Editing a nanobody interface against a YCII-related domain protein

The target is a YCII-related domain-containing protein from the bacterial group Solirubrobacterales, and the sequence shown may be only one domain of it. The binder is a nanobody, a single antibody domain that reaches its target mainly through three loops, CDR1, CDR2 and CDR3. Residues are numbered sequentially along each chain.

Target sequence: MPSFLFSFRAPRDYAPTADTRADWNGFFQGLSPHLEDIGNPIFSRQSVGETGGATVLGGYTLINAGSLEEARELAAGCPLVTRGGGVEIGEITPLSEMPGATRAGSQTTTA

Starting nanobody sequence: QVQLQESGGGLVQAGGSLRLSCAASGNTSSINSYGWYRQAPGKEREFVAAINSAGYTVYADSVKGRFTISRDNAKNTVYLQMNSLKPEDTAVYYCASDGKGYWGQGTQVTVSS

This is the structural model for those sequences.
């Protein structure tokens, strides 16, 4: 099952409250059947190159889903979406599918 | 490298409680999140609970309200408090970290009816 990165984009003035904590708990709980890594918040950040915009990197989560469409639907519940932020979603390319990479696990080199 | 070691498993009557521990050693400053997983005979390993560095938690629906994950960062240890245990909770329980990058050896939990 494919893996996806949820990169949480917070507004610059975002501050946690009791209400936002409850909303985040509900969001993570809704991801339970898909959860690969609950991820962590990010409070210290710097940029190199073009990364500008109205939002900042605020955290991440990894999930498994059948498609990018399904991942997008799961991300729609993120508390940041209604608070001036959002989720940038990326499908993670397995090492075994990268050019020149050795596939994970056992491989047969049959001619 | 990181090593994870589970403890606290055993045999318990249905309705009873157990507390699992997972002690991390090695390069533990690189660990940000922990998870508990379990595998019953003939079944796929399944998610039980996770906790991140900010203390947010997620539980599988089958254990929510009965199990509690917690962490003690000073001891590099994560816990799973299991209450109201059922025979279907019988499994080998595994601790994992950082998106399943590191795994413990597992500890057996057996719940008798």

The site on the target combines a helical face with a loop beside it. The helices offer Thr20, Arg21, Trp24, Asn25, Phe28, Gln29, Ser32 and Pro33. The loops add Pro16 and the run from Leu35 to Pro41, including acidic Asp37, then Phe43, while Tyr60 comes from a strand. The site is thus part greasy, part polar, with charges at Arg21, Glu36 and Asp37.

In the starting design, CDR2 does most of the work. The binder's Tyr56 lies against target Arg21, Trp24, Asn25 and Phe28, and its Val58 sits among Phe28, Gln29, Ser32, Leu35 and Ile38. Binder Asn52 and Ser53 hold the loop around Gly39 and Asn40, and Ser33 in CDR1 hydrogen-bonds to Asp37.

The structures are computed, and every effect reported below rests on how a structure prediction model scores the interface; nothing here is measured. Each step edits the running best, the strongest design so far, and replaces it only if predicted affinity rises.

The first step makes one edit in CDR2, p.Ala54Phe. Predicted affinity stays about level, so the starting design remains the running best. Ala54 touches only Pro41 of the target. Phe54 reaches Pro16, Arg21, Pro41 and Phe43, and its backbone hydrogen-bonds to Arg21, but Ser33 loses its hydrogen bond to Asp37. The gain and the loss may roughly cancel.

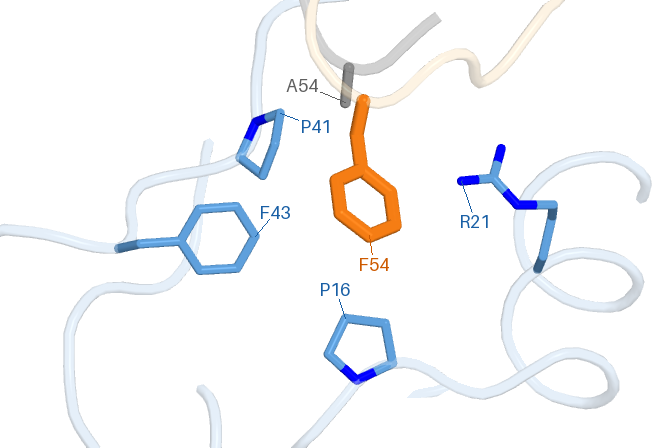
p.Ala54Phe near target Pro16, Arg21, Pro41 and Phe43, with the old side chain in gray, the new one in orange and the target's residues in blue. Each close-up shows one of several predicted models, with close polar atoms joined by dashes; a bond that most other predictions lack is treated as absent in the text.

The second step pairs p.Tyr56Leu in CDR2 with p.Gly99Arg in CDR3. Predicted affinity falls sharply, and the pair is dropped. Tyr56 covers Arg21, Trp24, Asn25 and Phe28, while the backbone of Gly99 hydrogen-bonds to Asp37. The model places neither replacement reliably. Leucine lacks an aromatic ring to set against Trp24 and Phe28, which may contribute, but the two edits cannot be separated.

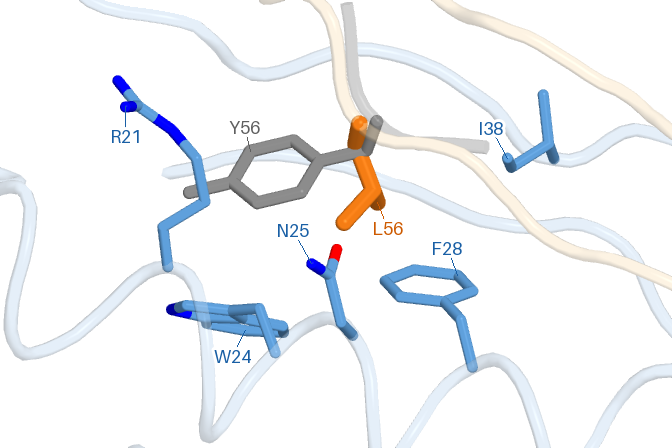
p.Tyr56Leu beside target Arg21, Trp24, Asn25, Phe28 and Ile38.

Next comes p.Tyr56Trp, alone. Predicted affinity falls, and Tyr56 stays. This edit keeps an aromatic ring at the helical face, yet the model settles on no dependable position for it. Tryptophan is bulkier than tyrosine, so the space between Arg21, Trp24, Asn25 and Phe28 may not suit it.

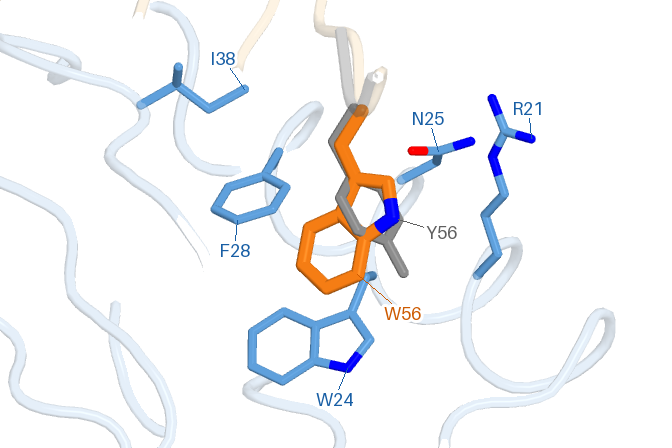
p.Tyr56Trp beside target Arg21, Trp24, Asn25, Phe28 and Ile38.

The fourth step is p.Asn52Gly, also alone and also in CDR2. Here predicted affinity falls sharply, and the running best is unchanged. The side chain of Asn52 rests on Ile38 and Asn40 and hydrogen-bonds to the backbone of Gly39. Glycine has no side chain to do either job, which probably accounts for much of the loss, although the edited loop is not modelled with confidence.

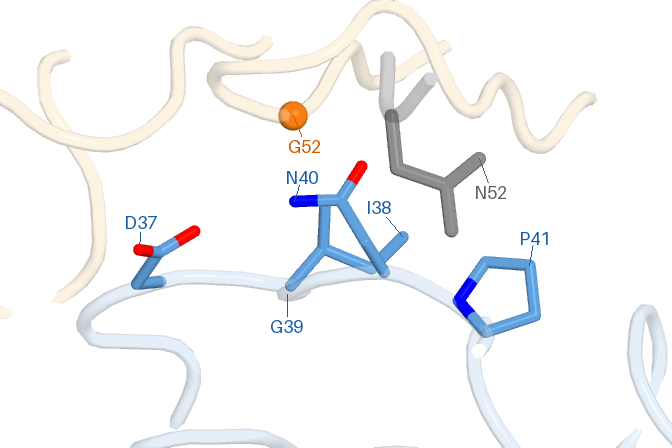
p.Asn52Gly beside target Asp37, Ile38, Gly39, Asn40 and Pro41.

Step five combines p.Tyr56Phe with p.Asp98Ser in CDR3. The result is a sharp fall in predicted affinity, and neither edit is kept. Phenylalanine preserves the ring of Tyr56 but not its polar hydroxyl, and Asp98 makes only slight contact with Asp37. The model gives no trustworthy arrangement for the pair, so the contacts do not show which edit matters.

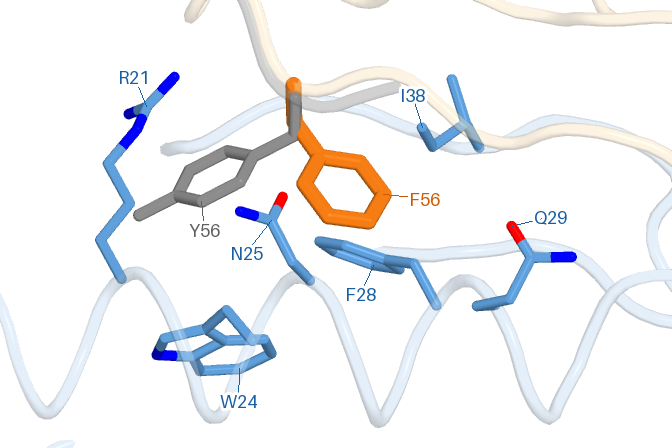
p.Tyr56Phe laid onto the earlier design's pose, with target Arg21, Trp24, Asn25, Phe28, Gln29 and Ile38.

The sixth step edits two neighbours in CDR2, p.Val58Ile and p.Tyr59Thr. Predicted affinity drops sharply, and both are discarded. Val58 fills a largely greasy pocket formed by Phe28, Gln29, Ser32, Leu35 and Ile38, and the backbone of Tyr59 hydrogen-bonds to Gln29 and Ser32. Isoleucine is slightly larger than valine and may crowd that pocket, but the threonine could equally be at fault.

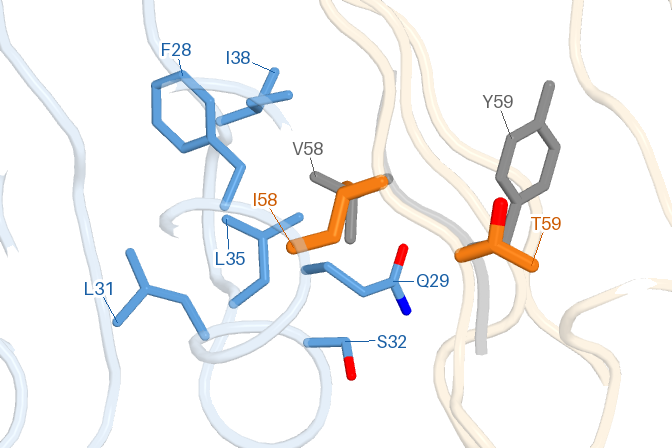
p.Val58Ile and p.Tyr59Thr near target Phe28, Gln29, Leu31, Ser32, Leu35 and Ile38.

The seventh step joins p.Ser33Arg in CDR1 with p.Asp98Asn in CDR3. Predicted affinity rises, and this pair becomes the running best. Ser33 had a single hydrogen bond to Asp37. Arg33 forms a salt bridge with Asp37, lies along Asp37, Ile38 and Gly39, and hydrogen-bonds to Tyr60. Residue 98 still only grazes Asp37. A positive side chain facing an acidic one is a likely source of the gain, though the companion edit may share in it.

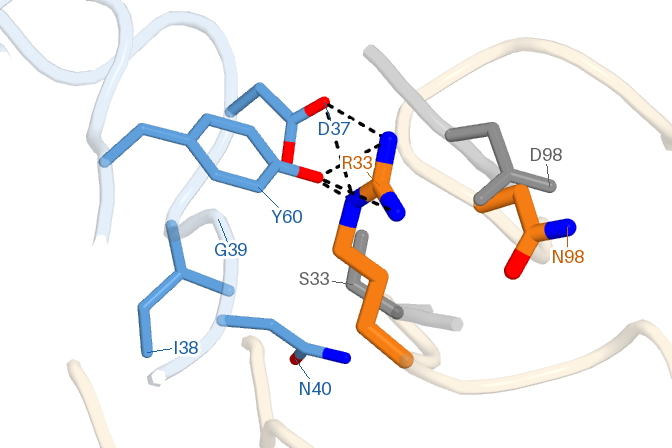
p.Ser33Arg and p.Asp98Asn near target Asp37, Ile38, Gly39, Asn40 and Tyr60.

The eighth step returns to CDR2 with p.Ser53Asn and p.Tyr59Gly. Predicted affinity falls sharply, and the running best stands. Ser53 hydrogen-bonds to Asn40 through both its backbone and its side chain, while the backbone of Tyr59 bonds to Gln29 and Ser32. Neither new residue is placed with confidence. Glycine makes a backbone more flexible, which could disturb these bonds, but asparagine at 53 is not ruled out as the cause.

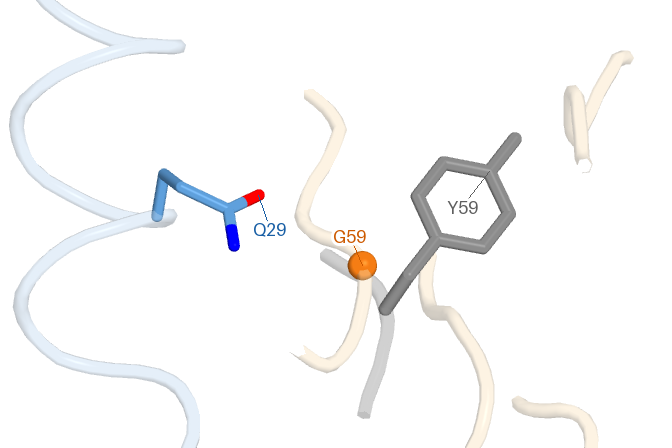
p.Tyr59Gly near target Gln29.

The ninth step edits the new arginine, p.Arg33Asn, together with p.Tyr56Phe. Predicted affinity falls, and both edits are set aside. Asn33 keeps a hydrogen bond to Asp37, touches Ile38 and bonds to the backbone of Gly39, but the salt bridge and the bond to Tyr60 are gone. Phe56 keeps contact with Arg21 and loses Trp24 and Phe28. Both changes weaken the contacts, and their shares cannot be told apart.

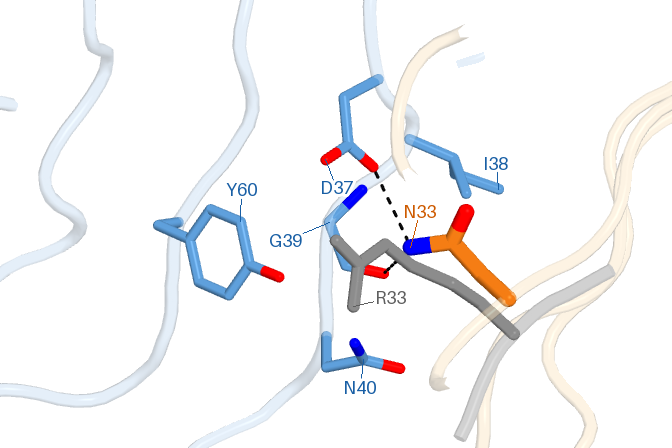
p.Arg33Asn near target Asp37, Ile38, Gly39, Asn40 and Tyr60.

Step ten makes three edits in CDR2: p.Ala50Ile, p.Tyr56Asn and p.Tyr59Thr. Predicted affinity falls sharply, and none is retained. Ala50 sits against Ile38, Tyr56 against Arg21, Trp24 and Phe28, and the Tyr59 backbone bonds to Gln29 and Ser32. Asparagine is small and polar where Tyr56 offered a broad ring, a plausible part of the loss, but three simultaneous edits without a clear modelled position allow no firm assignment.

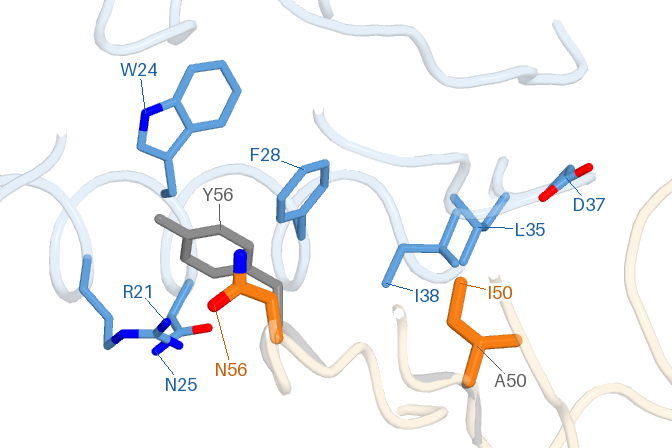
p.Tyr56Asn and p.Ala50Ile laid onto the earlier design's pose, with target Arg21, Trp24, Asn25, Phe28, Leu35, Asp37 and Ile38.

Another CDR2 triple follows: p.Asn52Asp, p.Tyr56Ile and p.Val58Phe. Again predicted affinity falls sharply, and the running best is kept. Asn52 touches Asn40, Tyr56 covers the helical face, and Val58 lies among Phe28, Ser32, Leu35 and Ile38. The edits bring in a negative charge, remove a ring and put a much larger side chain in the Val58 pocket. Any of these could hurt, and the model offers no reliable contacts to choose between them.

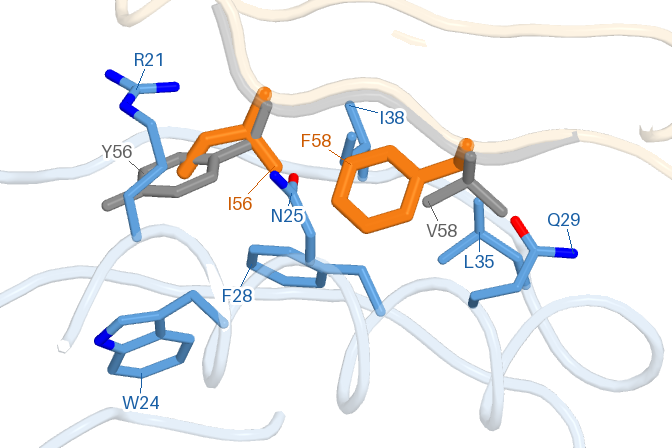
p.Val58Phe and p.Tyr56Ile laid onto the earlier design's pose, with target Arg21, Trp24, Asn25, Phe28, Gln29, Leu35 and Ile38.

Step twelve pairs p.Thr57Ser in CDR2 with p.Gly99Pro in CDR3. Predicted affinity falls sharply, and the pair is rejected. Both original residues make only light contact, Thr57 with Asn25, Phe28 and Ile38, and Gly99 with Asp37, so lost contacts alone do not explain so large a drop. Proline is far more rigid than glycine and may distort CDR3, but that is only a possibility.

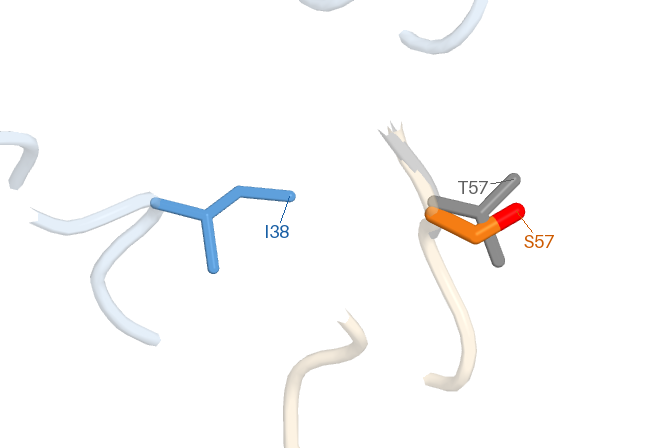
p.Thr57Ser near target Ile38.

The thirteenth step combines p.Arg33Asn with p.Gly55Asp and p.Thr57His, the last two in CDR2. Predicted affinity rises, and all three edits are carried forward. Asn33 again trades the salt bridge for hydrogen bonds to Asp37 and the backbone of Gly39. Asp55 skims Arg21 and Asn25, while His57 lies on Asn25 and its backbone bonds to that residue. The new contacts at 57 may outweigh what is lost at 33, but no single edit can be credited.

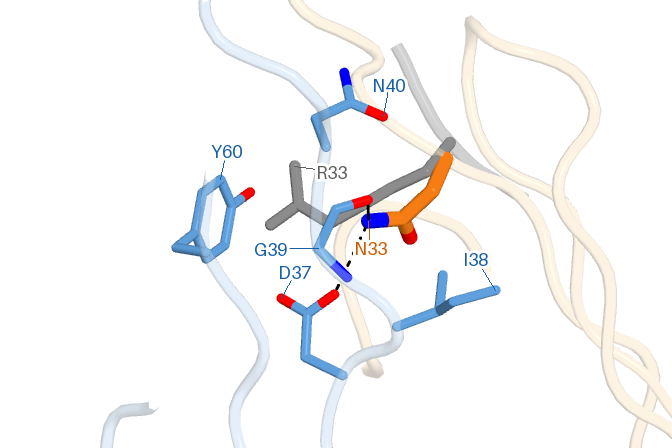
p.Arg33Asn near target Asp37, Ile38, Gly39, Asn40 and Tyr60.

Step fourteen applies p.Asn33Arg along with p.Gly101Thr in CDR3. Predicted affinity rises, and the pair joins the running best. Arg33 regains the salt bridge with Asp37 and hydrogen-bonds to Asn40 and Tyr60. Residue 101 has no lasting contact with the target before or after. The restored charge pairing is therefore the likelier reason, although an indirect effect of Thr101 remains possible.

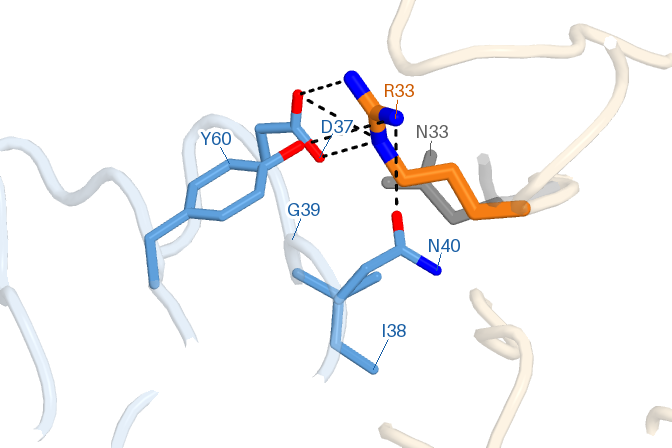
p.Asn33Arg near target Asp37, Ile38, Gly39, Asn40 and Tyr60.

Step fifteen tries p.Arg33Ser with p.Ala50Val. Predicted affinity falls sharply, and Arg33 and Ala50 remain. Ser33 merely brushes Ile38, so the salt bridge and the bonds to Asn40 and Tyr60 vanish, whereas Val50 still rests on Ile38 as Ala50 did. Contacts also disappear at Asn32, Phe47 and His57. Losing the charged side chain probably matters, but valine's part is untested.

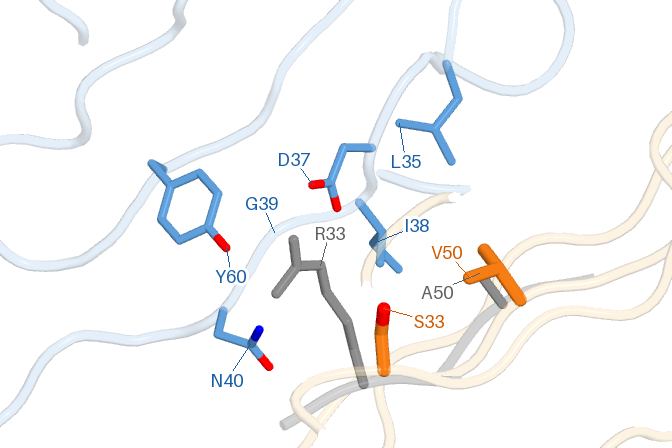
p.Arg33Ser and p.Ala50Val near target Leu35, Asp37, Ile38, Gly39, Asn40 and Tyr60.

Step sixteen is the single edit p.Asp55Asn. Predicted affinity is essentially unchanged, and Asp55 stays. Either residue just skims Arg21 and Asn25, while nearby Asn52 gains contact with Pro41 and loses its bond to the backbone of Gly39. With so little contact at 55, removing the negative charge seems to matter little.

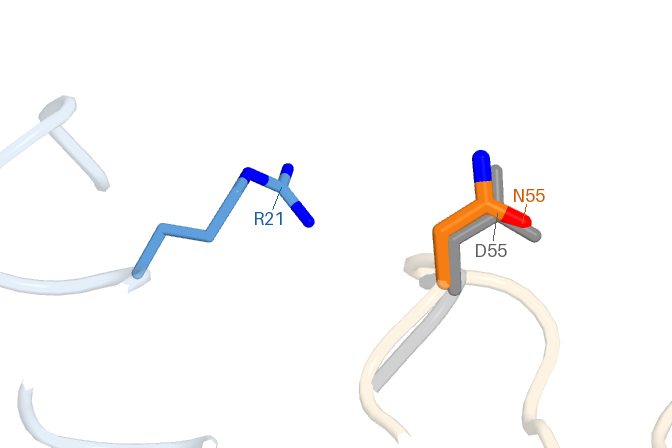
p.Asp55Asn near target Arg21.

Step seventeen is p.Ala54Ile, alone. Predicted affinity rises, and the edit is adopted. The residue's backbone bond to Arg21 persists, and the larger side chain touches Phe43 as well as Pro41. Asn52 gains Pro41 but gives up its bond to the backbone of Gly39. Added greasy contact is the likely benefit.

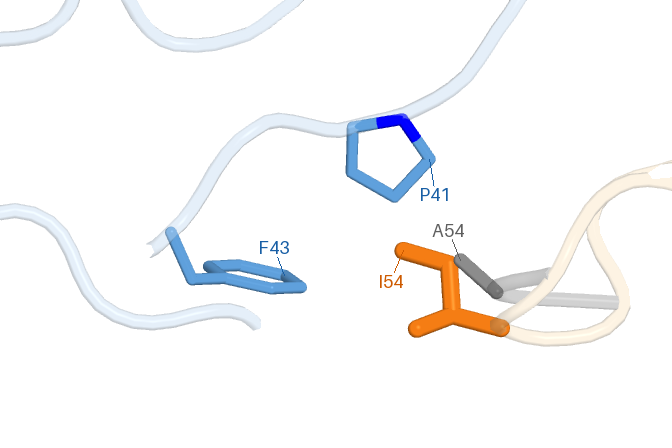
p.Ala54Ile near target Pro41 and Phe43.

The design from step seventeen is the overall best, with predicted affinity far above the start. It carries p.Ser33Arg, p.Ala54Ile, p.Gly55Asp, p.Thr57His, p.Asp98Asn and p.Gly101Thr.

Final nanobody sequence: QVQLQESGGGLVQAGGSLRLSCAASGNTSSINRYGWYRQAPGKEREFVAAINSIDYHVYADSVKGRFTISRDNAKNTVYLQMNSLKPEDTAVYYCASNGKTYWGQGTQVTVSS

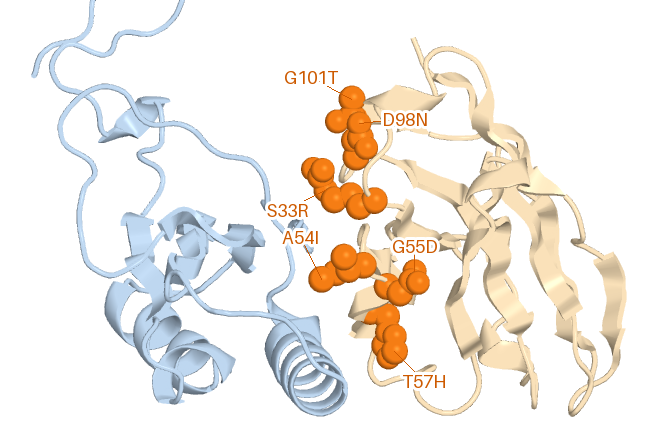
The whole final complex, with the target in pale blue, the binder in pale orange and the side chains that differ from the start as orange spheres.

What does this target want from a binder? The predictions favor a positive side chain at position 33, where arginine can pair with Asp37 and reach Tyr60. Asparagine is a partial substitute and serine a poorer one, though every edit there came with a companion.

At position 56, facing Arg21, Trp24 and Phe28, they favor tyrosine. Tryptophan alone lowers predicted affinity, and every combination containing leucine, phenylalanine, asparagine or isoleucine does too. Position 52 needs a side chain that can meet Ile38 and Asn40; asparagine serves, and glycine alone is costly. Position 54 suits a mid-sized greasy residue against Pro41 and Phe43: isoleucine helps, while phenylalanine, tried in an earlier background, brings no net gain.

Keeping valine at 58, tyrosine at 59, serine at 53 and alanine at 50 is the cautious choice, since every combination that alters them loses predicted affinity, though none was tested alone. The same caution covers glycine at 99, where arginine and proline each appear in a losing pair. Histidine at 57 arrives in a successful group and adds contact with Asn25, but its own share is unknown. Position 55 tolerates aspartate or asparagine equally.

In short, the predictions favor an arginine for Asp37, a tyrosine for the helical face and a compact, greasy fit around Ile38 and Pro41. They warn against stripping side chains from CDR2 or crowding its pockets.